# Reading a minibinder's interface with a DksA C4-type domain

The target is a bacterial DksA C4-type domain-containing protein.

Target sequence: MPTPMSQWRARLESQRQEIQARIDKIRRDEQQETARGETDTAHEWENADVRDDLLAVAGRELRQVDAALQQIDLGTYGLCEVCEEPIAEKRLDALPFATRCIECAD

Starting binder, an 89-residue minibinder: MSLETIKKRLEEIEEMVEEIEEILKEDYEEIPEELLMKYWFVNGRLNMLEIRINTNPEYYDEEVAEELERVREAFEKLKEELKKKLAEQ

Backbone model:
Amino acid sequence: MPTPMSQWRARLESQRQEIQARIDKIRRDEQQETARGETDTAHEWENADVRDDLLAVAGRELRQVDAALQQIDLGTYGLCEVCEEPIAEKRLDALPFATRCIECAD
Amino acid sequence: MSLETIKKRLEEIEEMVEEIEEILKEDYEEIPEELLMKYWFVNGRLNMLEIRINTNPEYYDEEVAEELERVREAFEKLKEELKKKLAEQ
């Protein structure tokens, strides 16, 4: 890996903070809506479904970032966790939390 | 992963360590980038293999454990030699 691990770690930690901030905002908006009694309309039920989907996506991303940070700690970052071949640098530049190469990704 | 696959991975890692050892016998003004990339790759694969073995006791095999220890020891010697050459650069 030509890019230093400290740079990958900093990028991942920054992404982690951004994802957590997204989660916190969604939960803060939900809490405000509940405090105002705004959760009982059909429109508000549809909003709750959208929020649940957004929280699921963010949670998955957070777990992926944490797995990538663990790979740095273990000295394995940049290798596919399935096939053990190098993950393309272009893929890591676009998606620093990737732990699988394009062929082994879902 | 099977015990057969683990043995094959260990053989591949051992071969790569031997390749790096041979390359390091030469004197270089600057260590080639290709050697550093190969070193990085071997380091990661060895770490991954050790983690897989340590977290899956069903893969335990006495011959594998002995060979892994020998390969790790060889890699640590190679790491120290590389550190010395980089410090001289």

The site combines the target's N-terminus with a mostly looped stretch from Q71 to P86, including nonpolar L74, L79 and P86 and acidic E81, E84 and E85. The binder faces it mainly with helix 2.

All structures and binding effects here are evaluated by computer, and none is measured. Each step edits the binder and is compared with the current lead, initially the starting design.

## Helix 2 and the target's L79

Q: In step 1, are F41->Y, G44->A and K77->R predicted to improve recognition of the target?

A: Yes, predicted recognition improves, and this becomes the current lead. In helix 2, Y41 keeps phenylalanine's packing against target L79 and P86. Where glycine only grazed the target, A44 rests on L79, as the binder's R45 now does too. R77, in helix 3, makes no lasting contact. Alanine plausibly fills a small gap and steadies the helix, though no edit is tested alone.

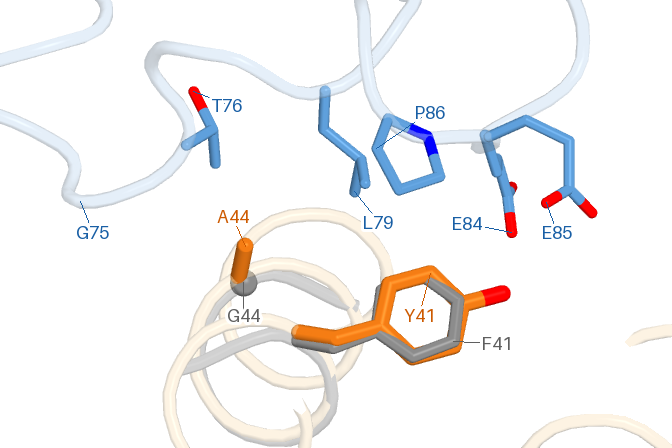
F41->Y and G44->A near target L79 and P86, with old side chains gray, new ones orange and target residues blue. Each close-up shows one of several predicted models, with close polar atoms joined by dashes; some don't hold up in repeat predictions, and the text doesn't count them.

Q: Would you expect step 2, Y41->H with A44->Y, to be a gain or a loss for binding?

A: Seemingly a large loss. Both positions lay against target L79, and the variant cannot be placed with confidence. Tyrosine may be too bulky for alanine's space, while histidine offers a smaller, more polar ring.

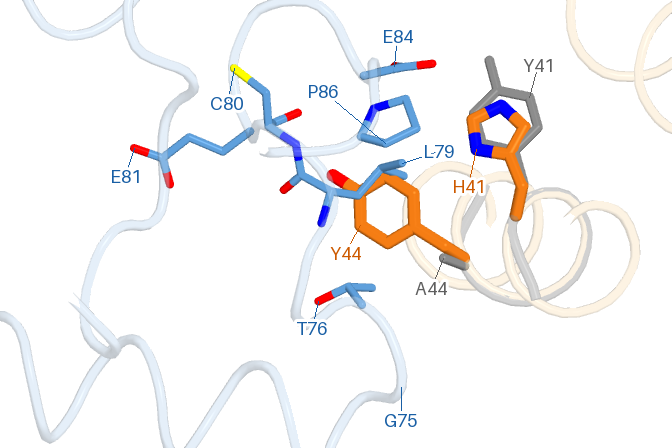
A44->Y and Y41->H overlaid on the earlier pose, near target L79 and P86.

Q: Is step 3, M37->K with M48->L, best labelled a predicted gain, loss or neutral change?

A: Neutral, so the current lead stays. In helix 2, K37 keeps methionine's contact with target P2 but loses M1. L48 still meets target T76 and E84 but misses L79. Apparently neither methionine is essential.

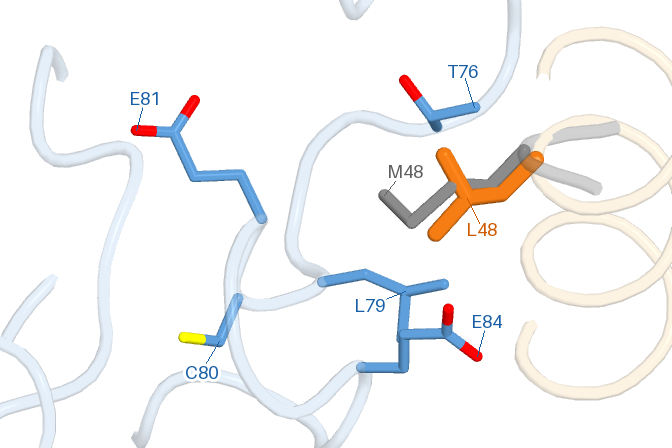
M48->L beside target T76, L79 and E84.

## The target's loop from L74 to P86

Q: In step 4, do R45->H, N47->E and R52->K impair predicted binding?

A: Yes, severely, leaving no reliable pose. In the current lead, helix 2's R45 and R52 form salt bridges with target E84, while R52 and N47 hydrogen-bond to the target backbone at E81 and G75, respectively. Histidine is mostly uncharged, lysine offers fewer hydrogen bonds than arginine, and glutamate lacks asparagine's donor group. Any of these could contribute.

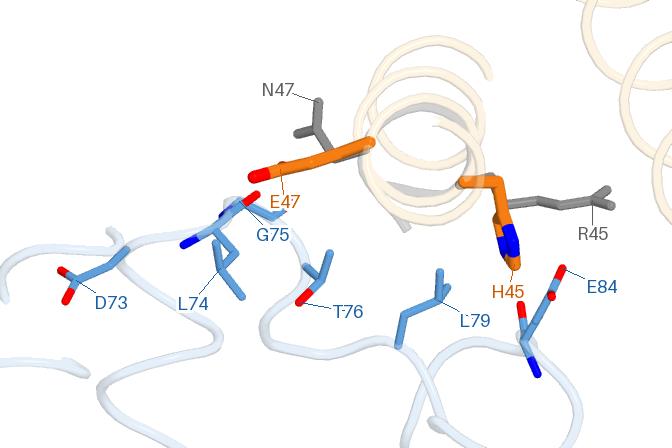
N47->E and R45->H overlaid on the earlier pose, near target G75 and E84.

Q: Suppose step 5's M48->L and I51->L are present. Is a poorer binder expected?

A: No, one about as good, and the edits are not kept. L48 again holds target T76 and E84 without L79. Farther along helix 2, L51 rests on target L74 as isoleucine did, suggesting that either nonpolar shape serves.

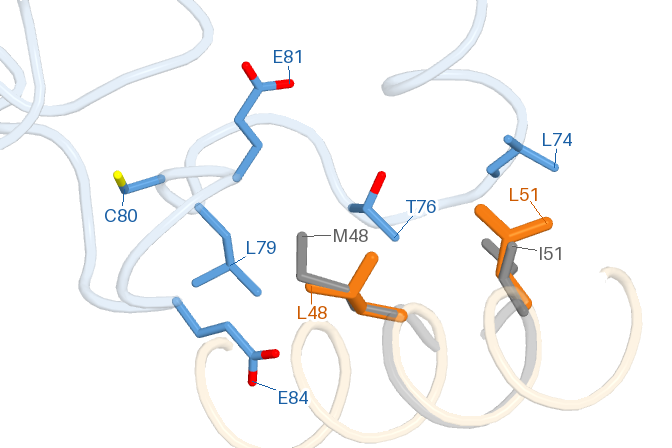
M48->L and I51->L near target L74, T76 and L79.

Q: In step 6, do R9->F and R52->H confer better modelled recognition?

A: No, it worsens greatly, with no trustworthy placement. R9 reaches from helix 1 to pair with target E84, alongside R52. Neither ring supplies a dependable positive charge, which probably leaves that acid short of partners.

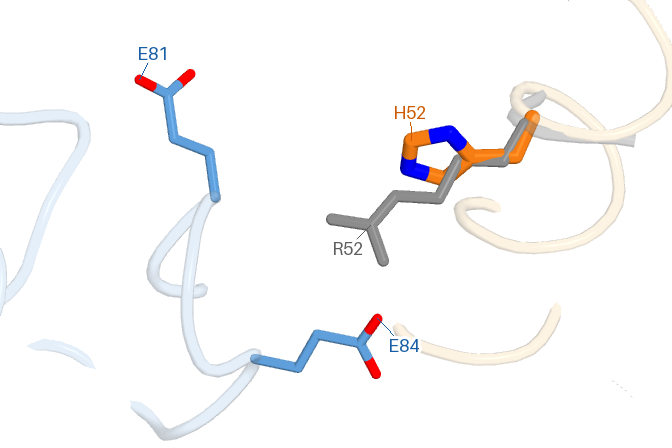
R52->H overlaid on the earlier pose, beside target E81 and E84.

Q: Would you judge step 7, R9->T, A44->S and R52->M, a gain or a loss?

A: Seemingly a heavy loss for predicted binding, with the pose uncertain. The same arginines facing target E84 give way to uncharged residues, and serine puts a hydroxyl where alanine met target L79. Lost charge is a likely cause, and serine's share is unknown.

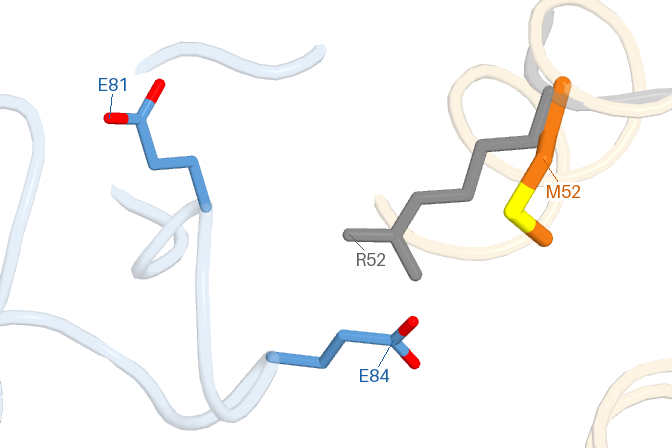
R52->M overlaid on the earlier pose, near target E81 and E84.

Q: Which label fits the predicted binding of step 8, Y41->F, A44->D and M48->D: gain, loss or neutral?

A: Loss, and a large one, without a credible pose. All three positions touched target L79. Phenylalanine served at 41 in the starting design, so suspicion falls on the aspartates, which bring negative charge to a nonpolar patch bordered by acids.

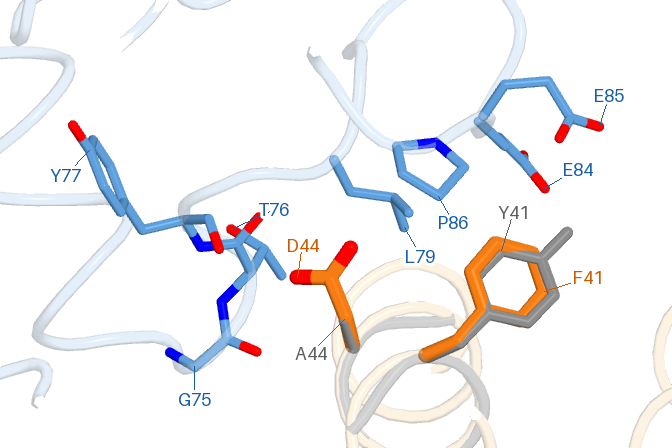
Y41->F and A44->D overlaid on the earlier pose, near target L79 and P86.

Q: In step 9, are Y41->K and I51->V expected to impair binding?

A: Yes, badly. K41 gains a salt bridge to target E85 and keeps P86, but gives up tyrosine's contact with L79. V51 still touches target L74, while the binder's M37 loses target P2. The new charge pair seems unable to make up for reduced nonpolar packing.

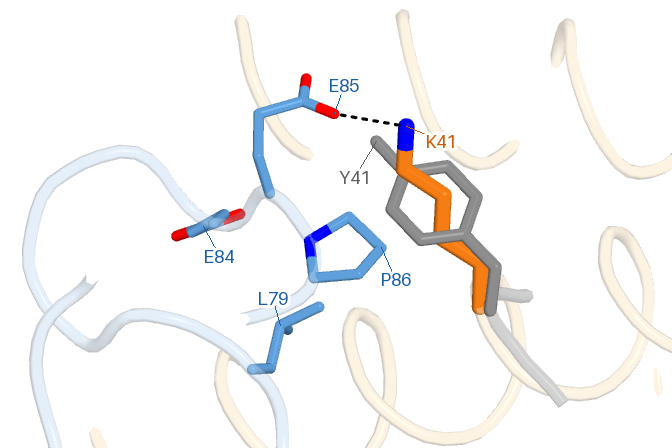
Y41->K near target L79, E85 and P86.

Q: Suppose step 10 introduces N47->D and R52->Y. Does the predicted binding become poorer?

A: Yes, far poorer, and no convincing pose emerges. Aspartate cannot donate a hydrogen bond as N47 may to the backbone of target G75, and tyrosine cannot replace R52's salt bridge with target E84. Their effects cannot be separated.

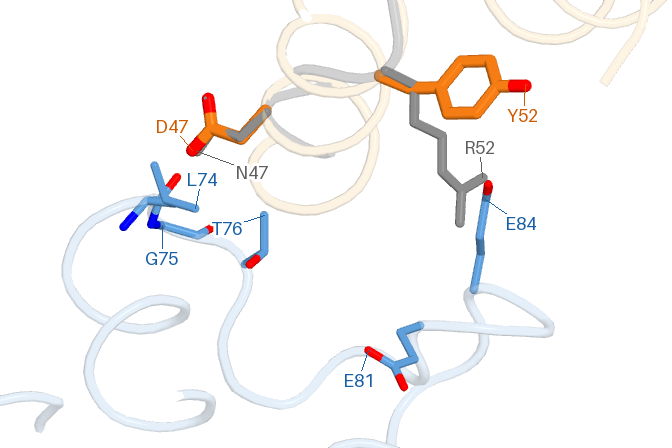
N47->D and R52->Y overlaid on the earlier pose, near target G75, E81 and E84.

Q: In step 11, is better recognition predicted with R9->Y, R45->Y and N47->H?

A: No, it falls sharply, and the placement is unresolved. Bulky rings replace two partners of target E84 and the asparagine bonded to target G75. Even with the binder's R52 intact, the loss hints that one arginine is insufficient, although H47 may share the blame.

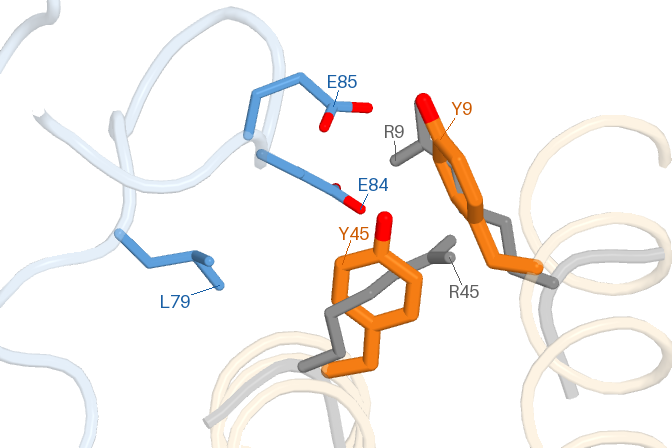
R45->Y and R9->Y overlaid on the earlier pose, near target L79 and E84.

Q: In your view, is step 12, M37->F with M48->R, a gain or a loss for computed binding?

A: Seemingly a gain, and it becomes the current lead. F37 keeps target M1 and trades P2 for P86. R48 leaves target E84, retains methionine's packing on T76 and L79, and adds hydrogen bonds to the backbone of L79 and C80. The binder's Y41 also gains a bond to target E84's backbone. Arginine's long stem and polar tip may suit this loop, but the credit belongs to the pair.

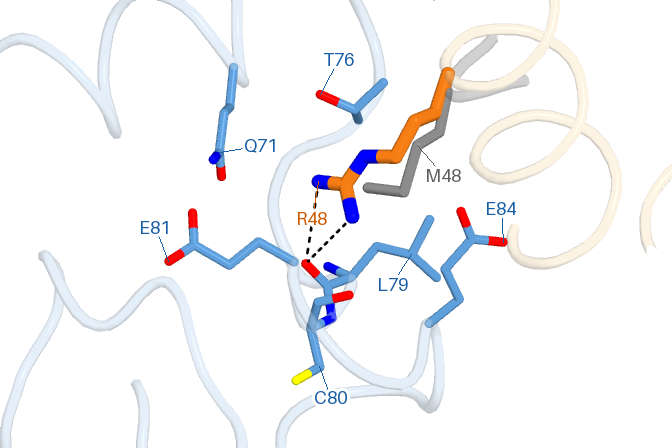
M48->R beside target T76, L79 and C80.

## Behind the contact face

Q: How would you label step 13, M16->L with L36->K, for predicted binding: gain, loss or neutral?

A: Neutral, and neither edit is carried forward. Position 16 in helix 1 and position 36 in helix 2 have no persistent target contact before or after. The binder's R45 picks up packing against target E84, with no evident benefit.

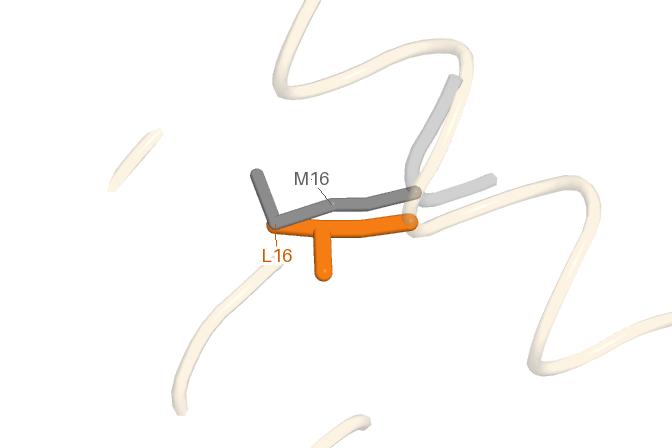
M16->L, with no target residue close enough to draw.

Q: In step 14, do K83->E and K85->R impair modelled binding?

A: No, they improve it, giving a new current lead. Both sit in the binder's helix 3, without stable target contact before or after. R45 gains packing on target E84, but it also did so in the neutral step 13, so the contacts do not explain this gain.

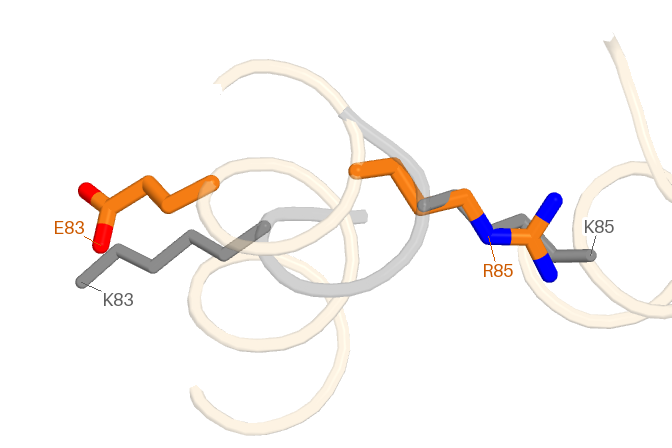
K83->E and K85->R, with no target residue near enough to show.

## The face toward target P86 and the N-terminus

Q: Suppose step 15 makes Y41->R and R48->L. Would a poorer binder be predicted?

A: Yes, a much poorer one, in a shifted pose. R41 keeps target P86 and bonds to I87's backbone, but loses L79 and the E84 backbone bond. L48 touches target T76, L79 and E84 without arginine's hydrogen bond. The binder's F37 and W40 leave target P86, and its E12 nears the like-charged target E85. Since leucine at 48 was tolerated in place of methionine, losing the ring at 41 may matter more.

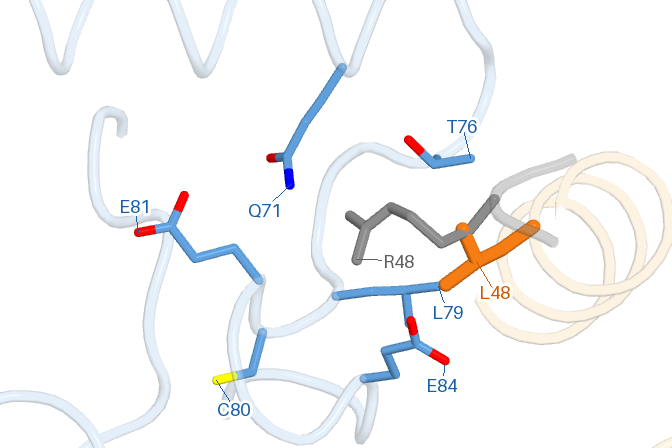
R48->L near target T76, L79 and E84.

Q: In step 16, are F37->L and R45->Q expected to improve recognition?

A: No, it worsens markedly, and the binder shifts. Q45 keeps target L79 but loses the E84 salt bridge, while position 37 moves from target P86 to E89. The binder's W40 swaps target M1 and G78 for M5 and Y77, and its E33 approaches target E89, another acid. Removing R45's charge may have loosened an anchor.

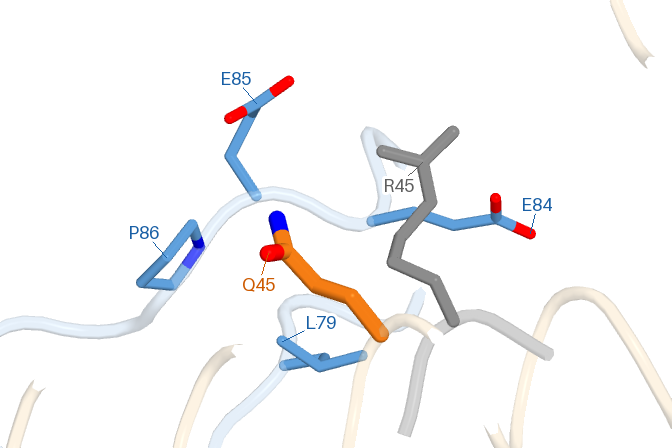
R45->Q beside target L79 and E84.

Q: Would you call step 17, W40->Q with R45->K, a gain or a loss for predicted binding?

A: Seemingly a large loss. In helix 2, W40 spanned target M1, G78 and P86, whereas Q40 meets only P2. K45 merely brushes target L79 and E84, its salt bridge gone. The binder's F37 loses target P86 and Y41 loses its backbone bond, despite new contacts at the target's N-terminus. Side-chain shape seems to matter beyond charge alone.

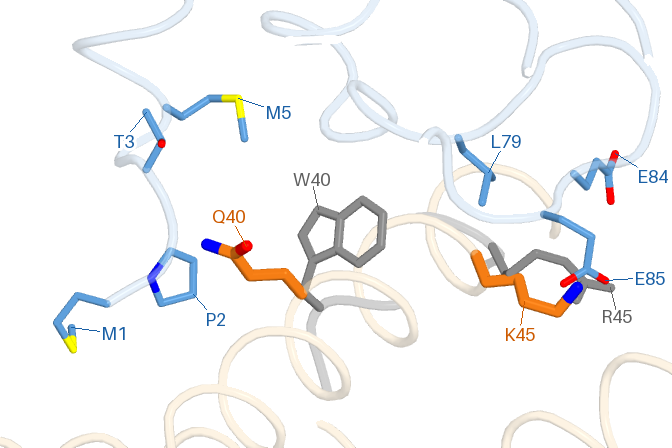
W40->Q and R45->K near target M1, P2, L79 and E84.

## The interface as a whole

The best design comes from step 14 and carries M37->F, F41->Y, G44->A, M48->R, K77->R, K83->E and K85->R. It is predicted to bind far better than the start, with a confidently modelled interface.

Final sequence: MSLETIKKRLEEIEEMVEEIEEILKEDYEEIPEELLFKYWYVNARLNRLEIRINTNPEYYDEEVAEELERVREAFERLKEELEKRLAEQ

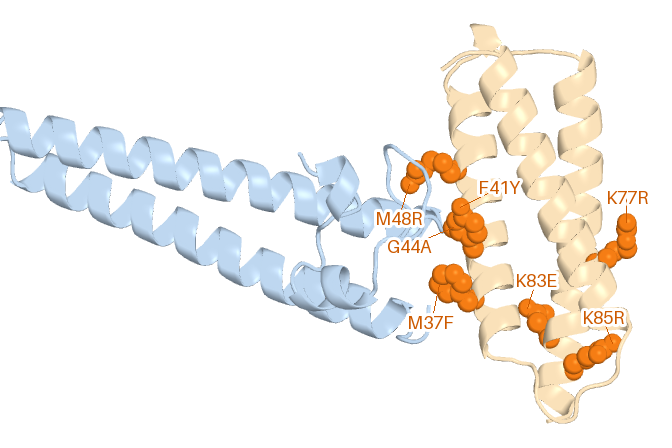
The whole final complex, target pale blue and binder pale orange, with side chains changed from the start as orange spheres.

The predictions favor arginines at binder positions 9, 45 and 52 around target E84. Every variant replacing any of them fares far worse, though always alongside other edits.

They also favor aromatic F37, W40 and Y41 over target P86, with W40 reaching M1 and G78 and Y41 reaching L79. Small, nonpolar A44 fits against target L79, and isoleucine or leucine at 51 covers target L74. N47 and R48 supply hydrogen bonds to the target backbone at G75 and L79.

The modelled results argue against acids at binder positions 44, 47 and 48, bulk at 44, replacing the rings at 40 and 41 with polar or charged chains, and assuming that lysine can stand in for arginine beside target E84.